# Editing a nanobody against an actinomycete glutaredoxin

How do you hold on to a surface where charged side chains, greasy ones and polar backbone all lie close together? Covering a polar group means stripping away its water, and that cost has to be repaid. This was the problem posed by our site, a patch of helix, strand and loop on a glutaredoxin from Actinomycetes.

The target: MAGEADEVRVYWRPGCPFCYALRLGLRLRRLPLPLRETNIWEDASAAGRVREITGGDETVPTVVVGSTTMVNPRPGAVVAAARSAC

The starting nanobody: QVQLQESGGGLVQPGGSLRLSCAASGRTDSITTASWFRQAPGKEREFVAVANLITGRLFYADSVQGRFTVSRDDAKNTVYLQMNSLKPEDTAVYYCAILKRLAEHVYHRYWGQGTQVTVSS

Predicted structure:
């Protein structure tokens, strides 16, 4: 079914203030799905996947929950998406 | 709601060409990207190509670079995948997908049902 998810995937990079804020905000929340964080500077395939999502750039933080993709979201939006995808 | 319908698949000899179409219908506003994926039997679905419909930029997987081309016809809400120099390893079900913007920073991906491409001598 569209929208179902096994994880909350956060793509991030070193030196990105929005990434740090989001990752901290999510770690302080109770997510209904495992939180997986991927540093795209250490994983060329992950950088490629962000390009697939965004159509050519490596914009971070980018969060994928099932069929929902969020670019630079607030933690609350991620939690809501994760709850909808359970 | 957006509905995607792929067409144009079939059986072709190695070295041949096919052109896939992905027609979008329904609520097609705010589509930001259109992409192609494929899945061969027993393998995970893999990225093939993406078109950024806002900027016009195109990106391809290394395995198809130089052989496959994405184009579009905005009047028909249709995106195409031109596949040239086809090889047996290109055999797969090809899926069209789009990314639709639902809100500032929130996007939803919609998938088509797939079209079979078989490259065999």
């Amino acid at each position: 079914m569209a929208g179902e998810a096994d994880e909350v995937r956060v793509y991030w990079r070193p030196g990105c203030p929005f990434c740090y804020a989001l990752r901290l905000g999510l770690r302080l929340r109770r997510l209904p799905l495992p939180l997986r964080e991927t540093n795209i500077w250490e994983d060329a395939s992950a950088a490629g996947r962000v390009r697939e999502i965004t159509g050519g750039d490596e914009t971070v933080p980018t969060v994928v929950v099932g069929s929902t993709t969020m670019v630079n979201p607030r933690p609350g939006a991620v939690v809501a998406a994760a709850r909808s995808a359970c | 709601q957006v509905q995607l319908q792929e067409s144009g698949g079939g059986l072709v000899q190695p070295g041949g060409s096919l052109r896939l179409s992905c027609a979008a219908s329904g609520r097609t506003d705010s589509i930001t990207t259109a992409s192609w994926f494929r899945q061969a039997p027993g393998k995970e679905r893999e990225f093939v190509a993406v078109a950024n419909l806002i900027t016009g930029r195109l990106f391809y997987a290394d395995s198809v670079q130089g052989r496959f081309t994405v184009s579009r016809d905005d009047a028909k809400n249709t995106v195409y995948l031109q596949m040239n120099s086809l090889k047996p390893e290109d055999t797969a079900v090809y899926y069209c997908a789009i990314l639709k913007r639902l809100a500032e920073h929130v996007y939803h991906r919609y998938w088509g049902q797939g079209t079979q491409v078989t490259v065999s001598s």

Every structure and binding effect you will meet was computed, and none was measured. Residues are numbered sequentially along each chain, without an antibody numbering scheme. All edits were in the binder, and each round was compared with the parent, the best design up to then. The starting design had no reliable modelled pose.

## Round 1: p.Tyr107Gly and p.Arg109Leu

These two CDR3 edits brought a large predicted gain and became the parent. A defined interface appeared: Gly107 hydrogen-bonded to target Thr69, including backbone to backbone, while Leu109 paired its backbone with target Ser67 and rested against Glu52 and Thr69. Think of a loop lying along the edge of a target strand. Removing the tyrosine ring may have allowed that approach, though this round could not divide the credit.

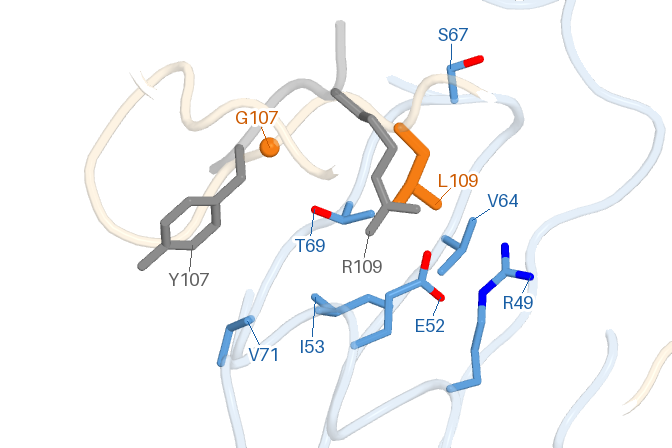
The edits p.Tyr107Gly and p.Arg109Leu near target Glu52, Ser67 and Thr69, with old side chains gray, new ones orange and target residues blue. In every panel, a dashed line is a polar contact in that particular model; the discussion ignores those that don't recur across predictions.

## Round 2: p.Leu109Tyr

Tyrosine at 109 produced a large predicted loss. It kept the backbone bond to target Ser67 and still touched Thr69, but left Glu52. The pose shifted, and binder Thr33 and Phe37 also lost their hold on Glu52, while Phe47 lost a hydrogen bond to target Ser45. The longer ring probably fitted poorly between helix and strand.

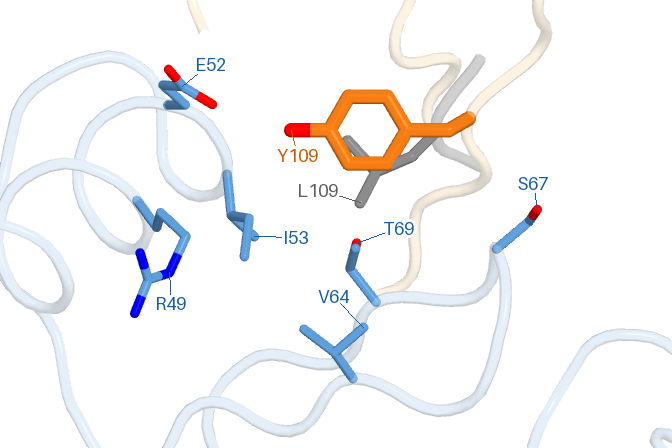
The edit p.Leu109Tyr with target Glu52, Ser67 and Thr69.

## Round 3: p.Gly107Glu and p.Leu109Ile

The outcome here was a large predicted loss. Both residues had bonded to the target backbone, and now no dependable pose remained. Glutamate added bulk and charge beside target Thr69, and isoleucine branches nearer the backbone than leucine. Either could have spoiled the fit.

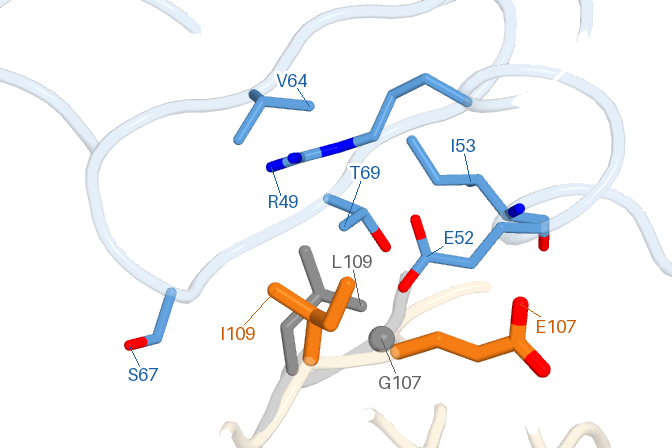
The edits p.Gly107Glu and p.Leu109Ile laid onto the parent's pose, near target Glu52, Ser67 and Thr69.

## Round 4: p.His108Gln and p.Tyr110Phe

This CDR3 pair gave a predicted gain, and both edits were carried forward. His108 had simply leaned on target Ser67, whereas Gln108 added a hydrogen bond, as a flexible amide readily can. Position 110 made no lasting target contact with either ring. That made glutamine the likelier contributor, although the edits came together.

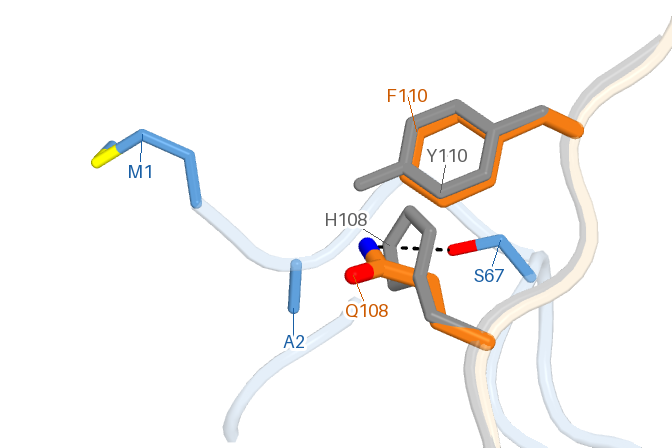
The edits p.His108Gln and p.Tyr110Phe with target Met1, Ala2 and Ser67.

## Round 5: p.Thr33His

In CDR1, histidine at 33 caused a large predicted loss. Thr33 had hydrogen-bonded to the backbone of target Glu52, and its replacement left the complex without a credible pose. A short hydroxyl side chain can nestle against a backbone where a ring presumably could not.

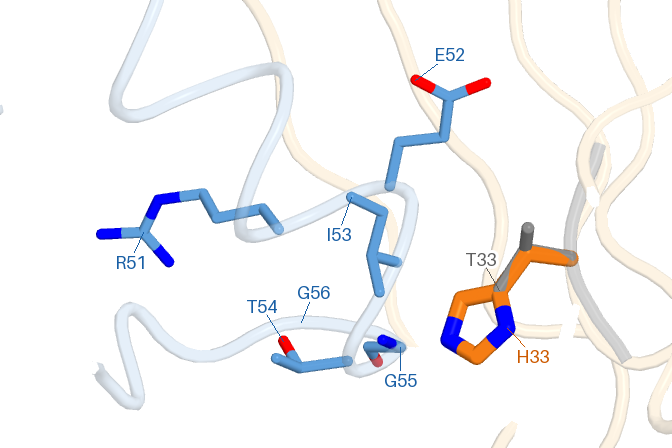
The edit p.Thr33His laid onto the parent's pose, beside target Glu52, Ile53 and Gly55.

## Round 6: p.Asn52Gly

A large predicted loss followed this CDR2 edit. Binder Asn52 had lain against target Gly55 and hydrogen-bonded to its backbone; with glycine, the pose became uncertain. The edit removed that side chain and probably loosened the loop too, so the bond need not have been the whole story.

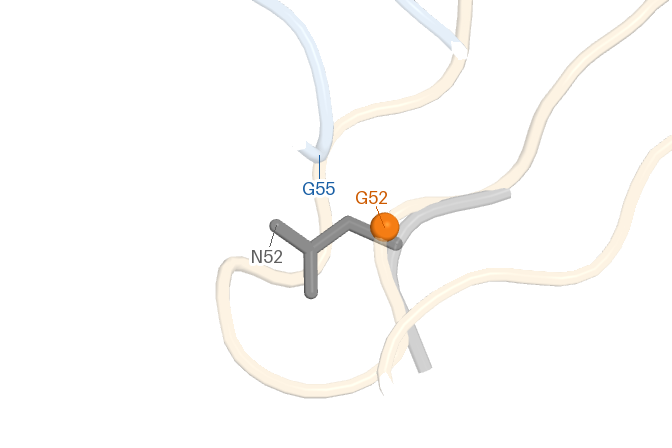
The edit p.Asn52Gly beside target Gly55.

## Round 7: p.Phe59Ser

Serine at this CDR2 position yielded a predicted gain and joined the parent. Phe59 had pressed against target Arg51 and Gly56, which Ser59 only grazed. So why would less contact help?

Perhaps losing the ring let the framework resettle. Binder Phe47 now met target Arg51, and binder Arg45 took over from Phe47 in hydrogen-bonding to target Ser45. There were costs, though. Binder Glu44 approached the like-charged target Asp43, Ser35 lost a hydrogen bond to target Glu52, and Asn52 lost its bond to target Gly55. The contacts did not clearly explain the balance.

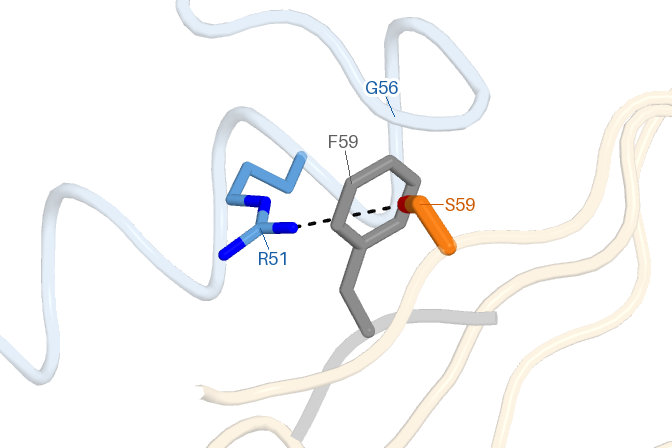
The edit p.Phe59Ser with target Arg51 and Gly56.

## Round 8: p.Gln108His

Putting histidine back at 108 meant a large predicted loss. The ring touched target Ala2 and Ser67 but gave up glutamine's hydrogen bond to Ser67. Elsewhere, binder Phe37 reached target Arg49 and Leu109 met Glu52, while binder Ser35 slipped off Glu52. Because Phe110 stayed in place, this round isolated the value of glutamine, plausibly through its hydrogen bond.

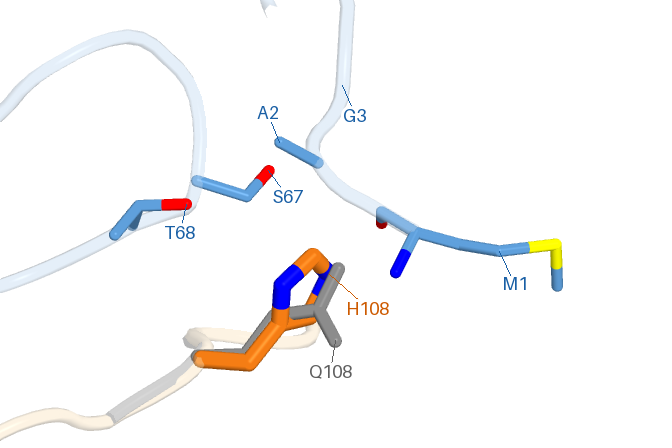
The edit p.Gln108His with target Ala2, Ser67 and Thr68.

## Round 9: p.Thr33His and p.Val106Leu

Together, these gave a large predicted loss. Thr33 had bonded to the backbone of target Glu52 and Val106 had sat against target Met70, but the variant found no trustworthy pose. Histidine had done as much alone, so we learned little about leucine at 106.

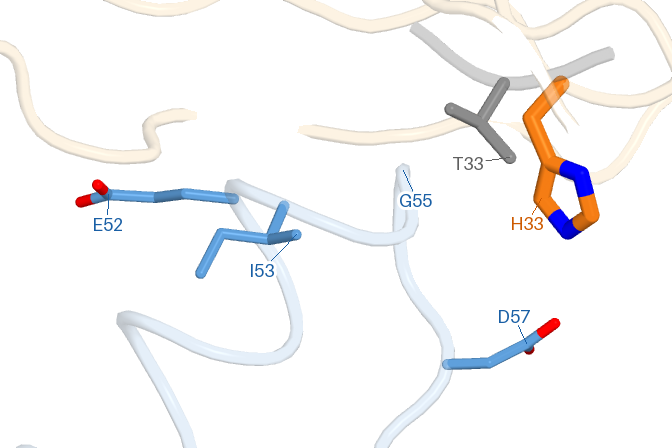
The p.Thr33His edit near target Glu52, Ile53 and Gly55.

## Round 10: p.Val106His and p.Gly107Leu

These neighbouring edits led to a predicted loss. In place of the contacts with target Met70 and Thr69, His106 brushed Phe18 and Leu107 lay against Pro17 and Phe18. The binder had adopted a different pose, and its new hydrophobic contacts apparently did not make up for the old arrangement.

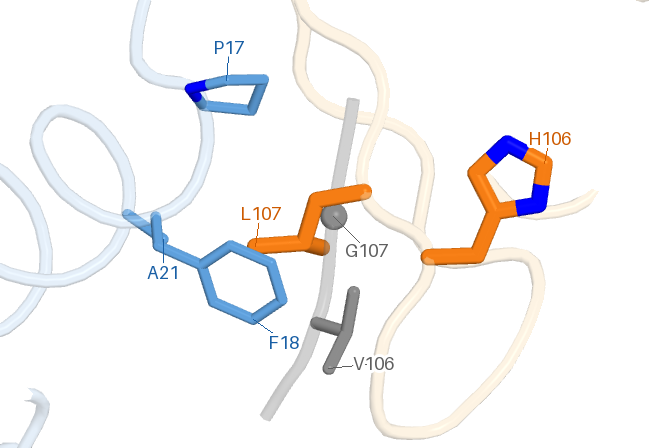
The edits p.Val106His and p.Gly107Leu near target Pro17, Phe18 and Ala21, with the parent laid onto the new pose.

## Round 11: p.Ser59Asn and p.Leu99Phe

A large predicted loss came with this pair, along with an unresolved pose. Ser59 had only skimmed target Arg51 and Gly56, whereas Leu99 in CDR3 had fitted against Ile53 and Thr69, spanning helix and strand. A rigid ring might have crowded that junction, but asparagine could also have contributed.

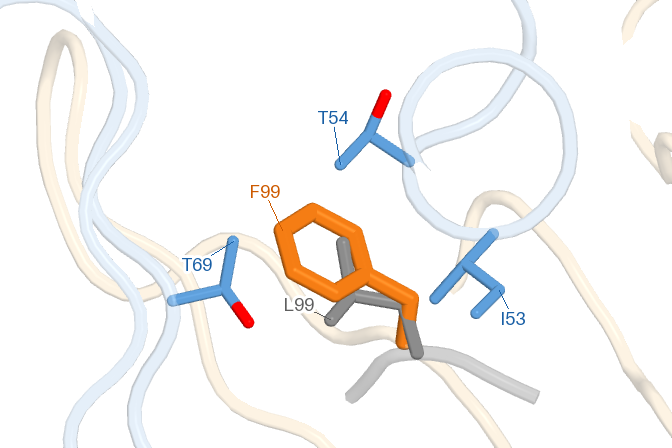
The p.Leu99Phe edit with target Ile53, Thr54 and Thr69.

## Round 12: p.Ser35Pro and p.Leu109His

This combination registered a predicted loss. Pro35 in CDR1 touched target Glu52, as serine had. His109 kept the backbone bond to target Ser67, traded contact with Thr69 for contact with Ser67, and hydrogen-bonded to Arg49. Binder Thr33 also reached target Gly55. Notice that extra contacts did not guarantee a better design. Proline may have strained its strand, or leucine's fit may have been missed.

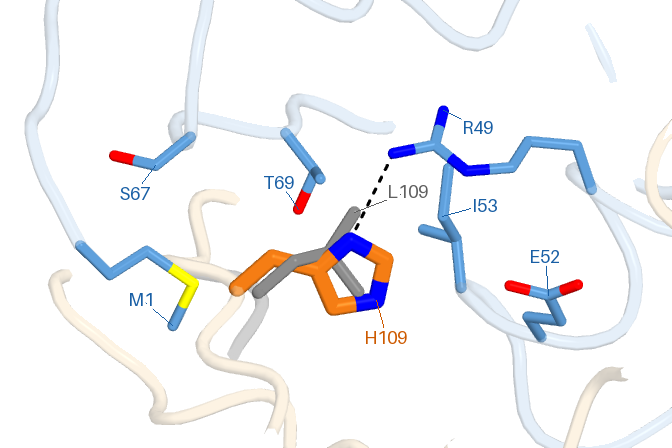
The p.Leu109His edit with target Arg49, Glu52, Ser67 and Thr69.

## Round 13: p.Ser35Asp and p.Leu99Phe

The result was a large predicted loss, with no convincing pose. Aspartate put a negative charge where Ser35 had touched the negative target Glu52, inviting repulsion. Phenylalanine again replaced the leucine that had met target Ile53 and Thr69. Both were suspects, and neither was tested alone.

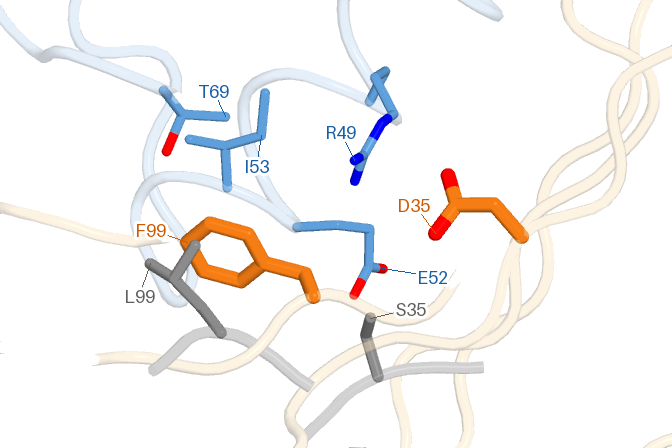
The edits p.Ser35Asp and p.Leu99Phe near target Glu52, Ile53 and Thr69.

## Round 14: p.Ser59Gly and p.Val106Trp

With these edits came a large predicted loss, and the model could no longer place the binder reliably. Glycine removed a side chain only lightly engaged with target Arg51 and Gly56. Tryptophan put a double ring where valine had met target Met70. Crowding beside the strand was a plausible cause, though glycine's flexibility could also have mattered.

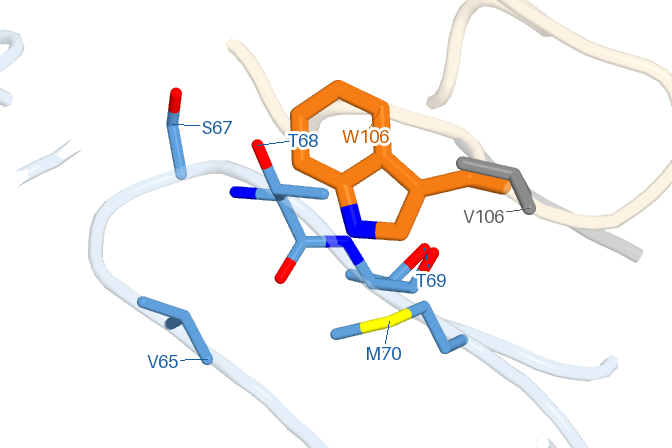
The p.Val106Trp edit laid onto the parent's pose, near target Thr68, Thr69 and Met70.

## Round 15: p.Asn52Leu and p.Arg57Lys

Two CDR2 edits, and a large predicted loss. By now binder Asn52 only brushed target Thr54 and Gly55, and Arg57 had no consistent partner, yet the variant had no secure pose. Such faint contacts did not explain it. Taken with round 6, the result hinted that asparagine helped shape its own loop.

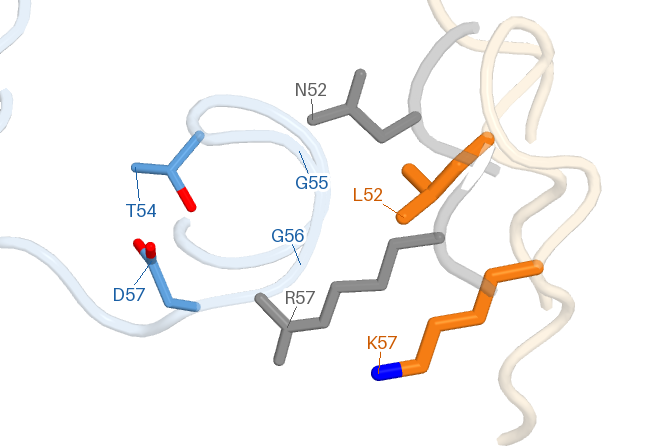
The edits p.Asn52Leu and p.Arg57Lys near target Thr54, Gly55 and Asp57.

## Round 16: p.Thr33Tyr and p.His105Ser

Changing CDR1 and CDR3 at once gave a large predicted loss. The pose shifted: Tyr33 lay against target Leu24, Gly25 and Leu28 instead of bonding to Glu52. His105 had paired its backbone with target Val71, but Ser105 merely grazed Arg74. A ring at 33 again seemed hard to accommodate, although serine's share was unknown.

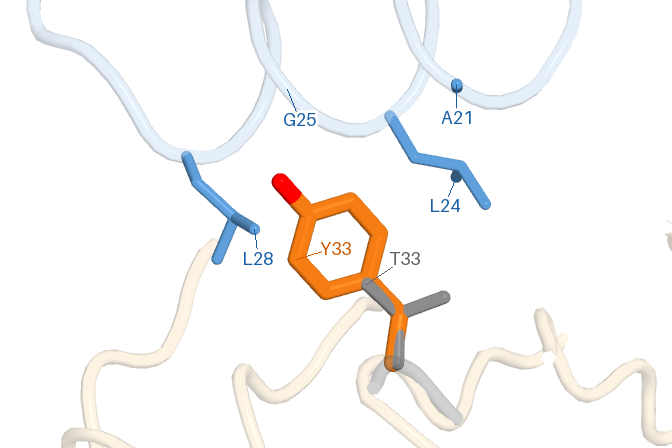
The p.Thr33Tyr edit near target Leu24, Gly25 and Leu28, with the parent laid onto the new pose.

## Round 17: p.Gly107Ala

One added methyl group was enough for a large predicted loss. Gly107 had hydrogen-bonded to target Thr69, and alanine left no reliable pose. Tyrosine, glutamate and leucine had also appeared here only in poorer designs. The loop probably needed either the space glycine leaves or the backbone angles it permits.

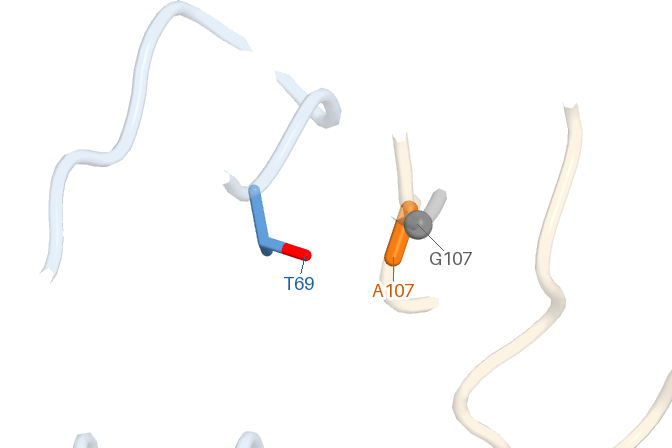
The edit p.Gly107Ala laid onto the parent's pose, beside target Thr69.

## Round 18: p.Ser35Lys and p.Ser59Met

Lengthening both serines brought a large predicted loss and an undefined pose. You might have expected lysine to pair with target Glu52, which Ser35 had touched, but it may have lacked room. Methionine also restored bulk beside target Arg51 and Gly56. Their effects could not be separated.

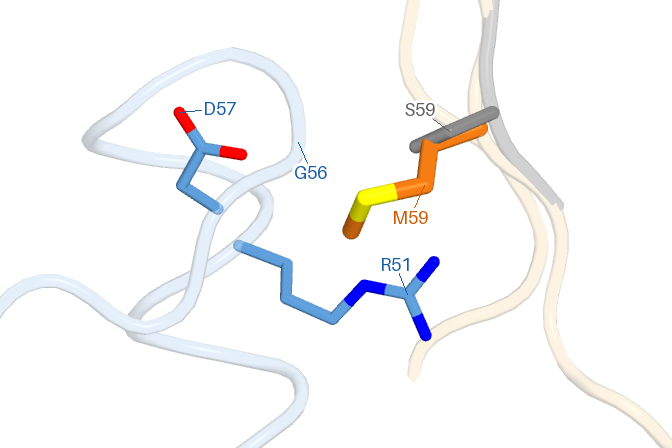
The p.Ser59Met edit laid onto the parent's pose, near target Arg51, Gly56 and Asp57.

## What this target wants

The best design emerged from round 7, carrying p.Phe59Ser, p.Tyr107Gly, p.His108Gln, p.Arg109Leu and p.Tyr110Phe. It showed a large predicted gain over the start and a confidently modelled interface.

Its sequence: QVQLQESGGGLVQPGGSLRLSCAASGRTDSITTASWFRQAPGKEREFVAVANLITGRLSYADSVQGRFTVSRDDAKNTVYLQMNSLKPEDTAVYYCAILKRLAEHVGQLFWGQGTQVTVSS

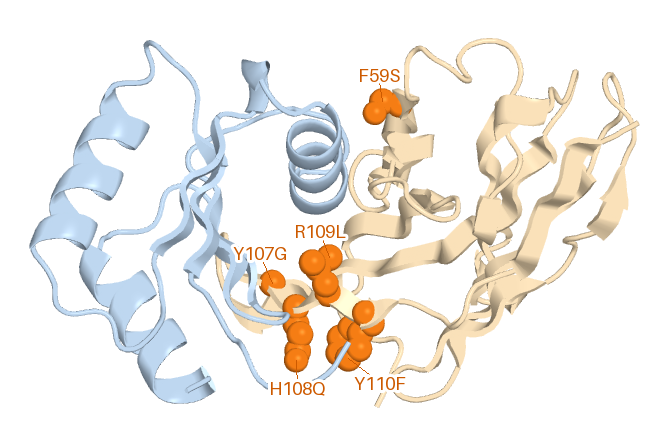
The final complex, with the target pale blue, the binder pale orange and side chains that differ from the start as orange spheres.

First, the predictions favored a CDR3 lying along the target's strand, with the backbones of binder His105, Gly107 and Leu109 bonded to target Val71, Thr69 and Ser67. Single edits supported glycine at 107, glutamine's amide at 108, and leucine over tyrosine at 109. Aliphatic side chains at 99, against target Ile53 and Thr69, and at 106, against Met70, completed the fit, though neither position was varied alone.

Second, they favored a close fit around the target's helix. Binder Thr33 bonded to the backbone of target Glu52, binder Ser35, Phe37 and Phe47 surrounded that residue, and Arg45 formed a salt bridge with it. Binder Tyr60 hydrogen-bonded to target Arg51, and Val50 met target Gly55. Small hydroxyl side chains were preferred at binder positions 33, 35 and 59, and asparagine at 52.

What the predictions disfavored was any side chain at 107 and rings at 33 or 109. With less certainty, they also argued against rings at 99 or 106 and charge at 35.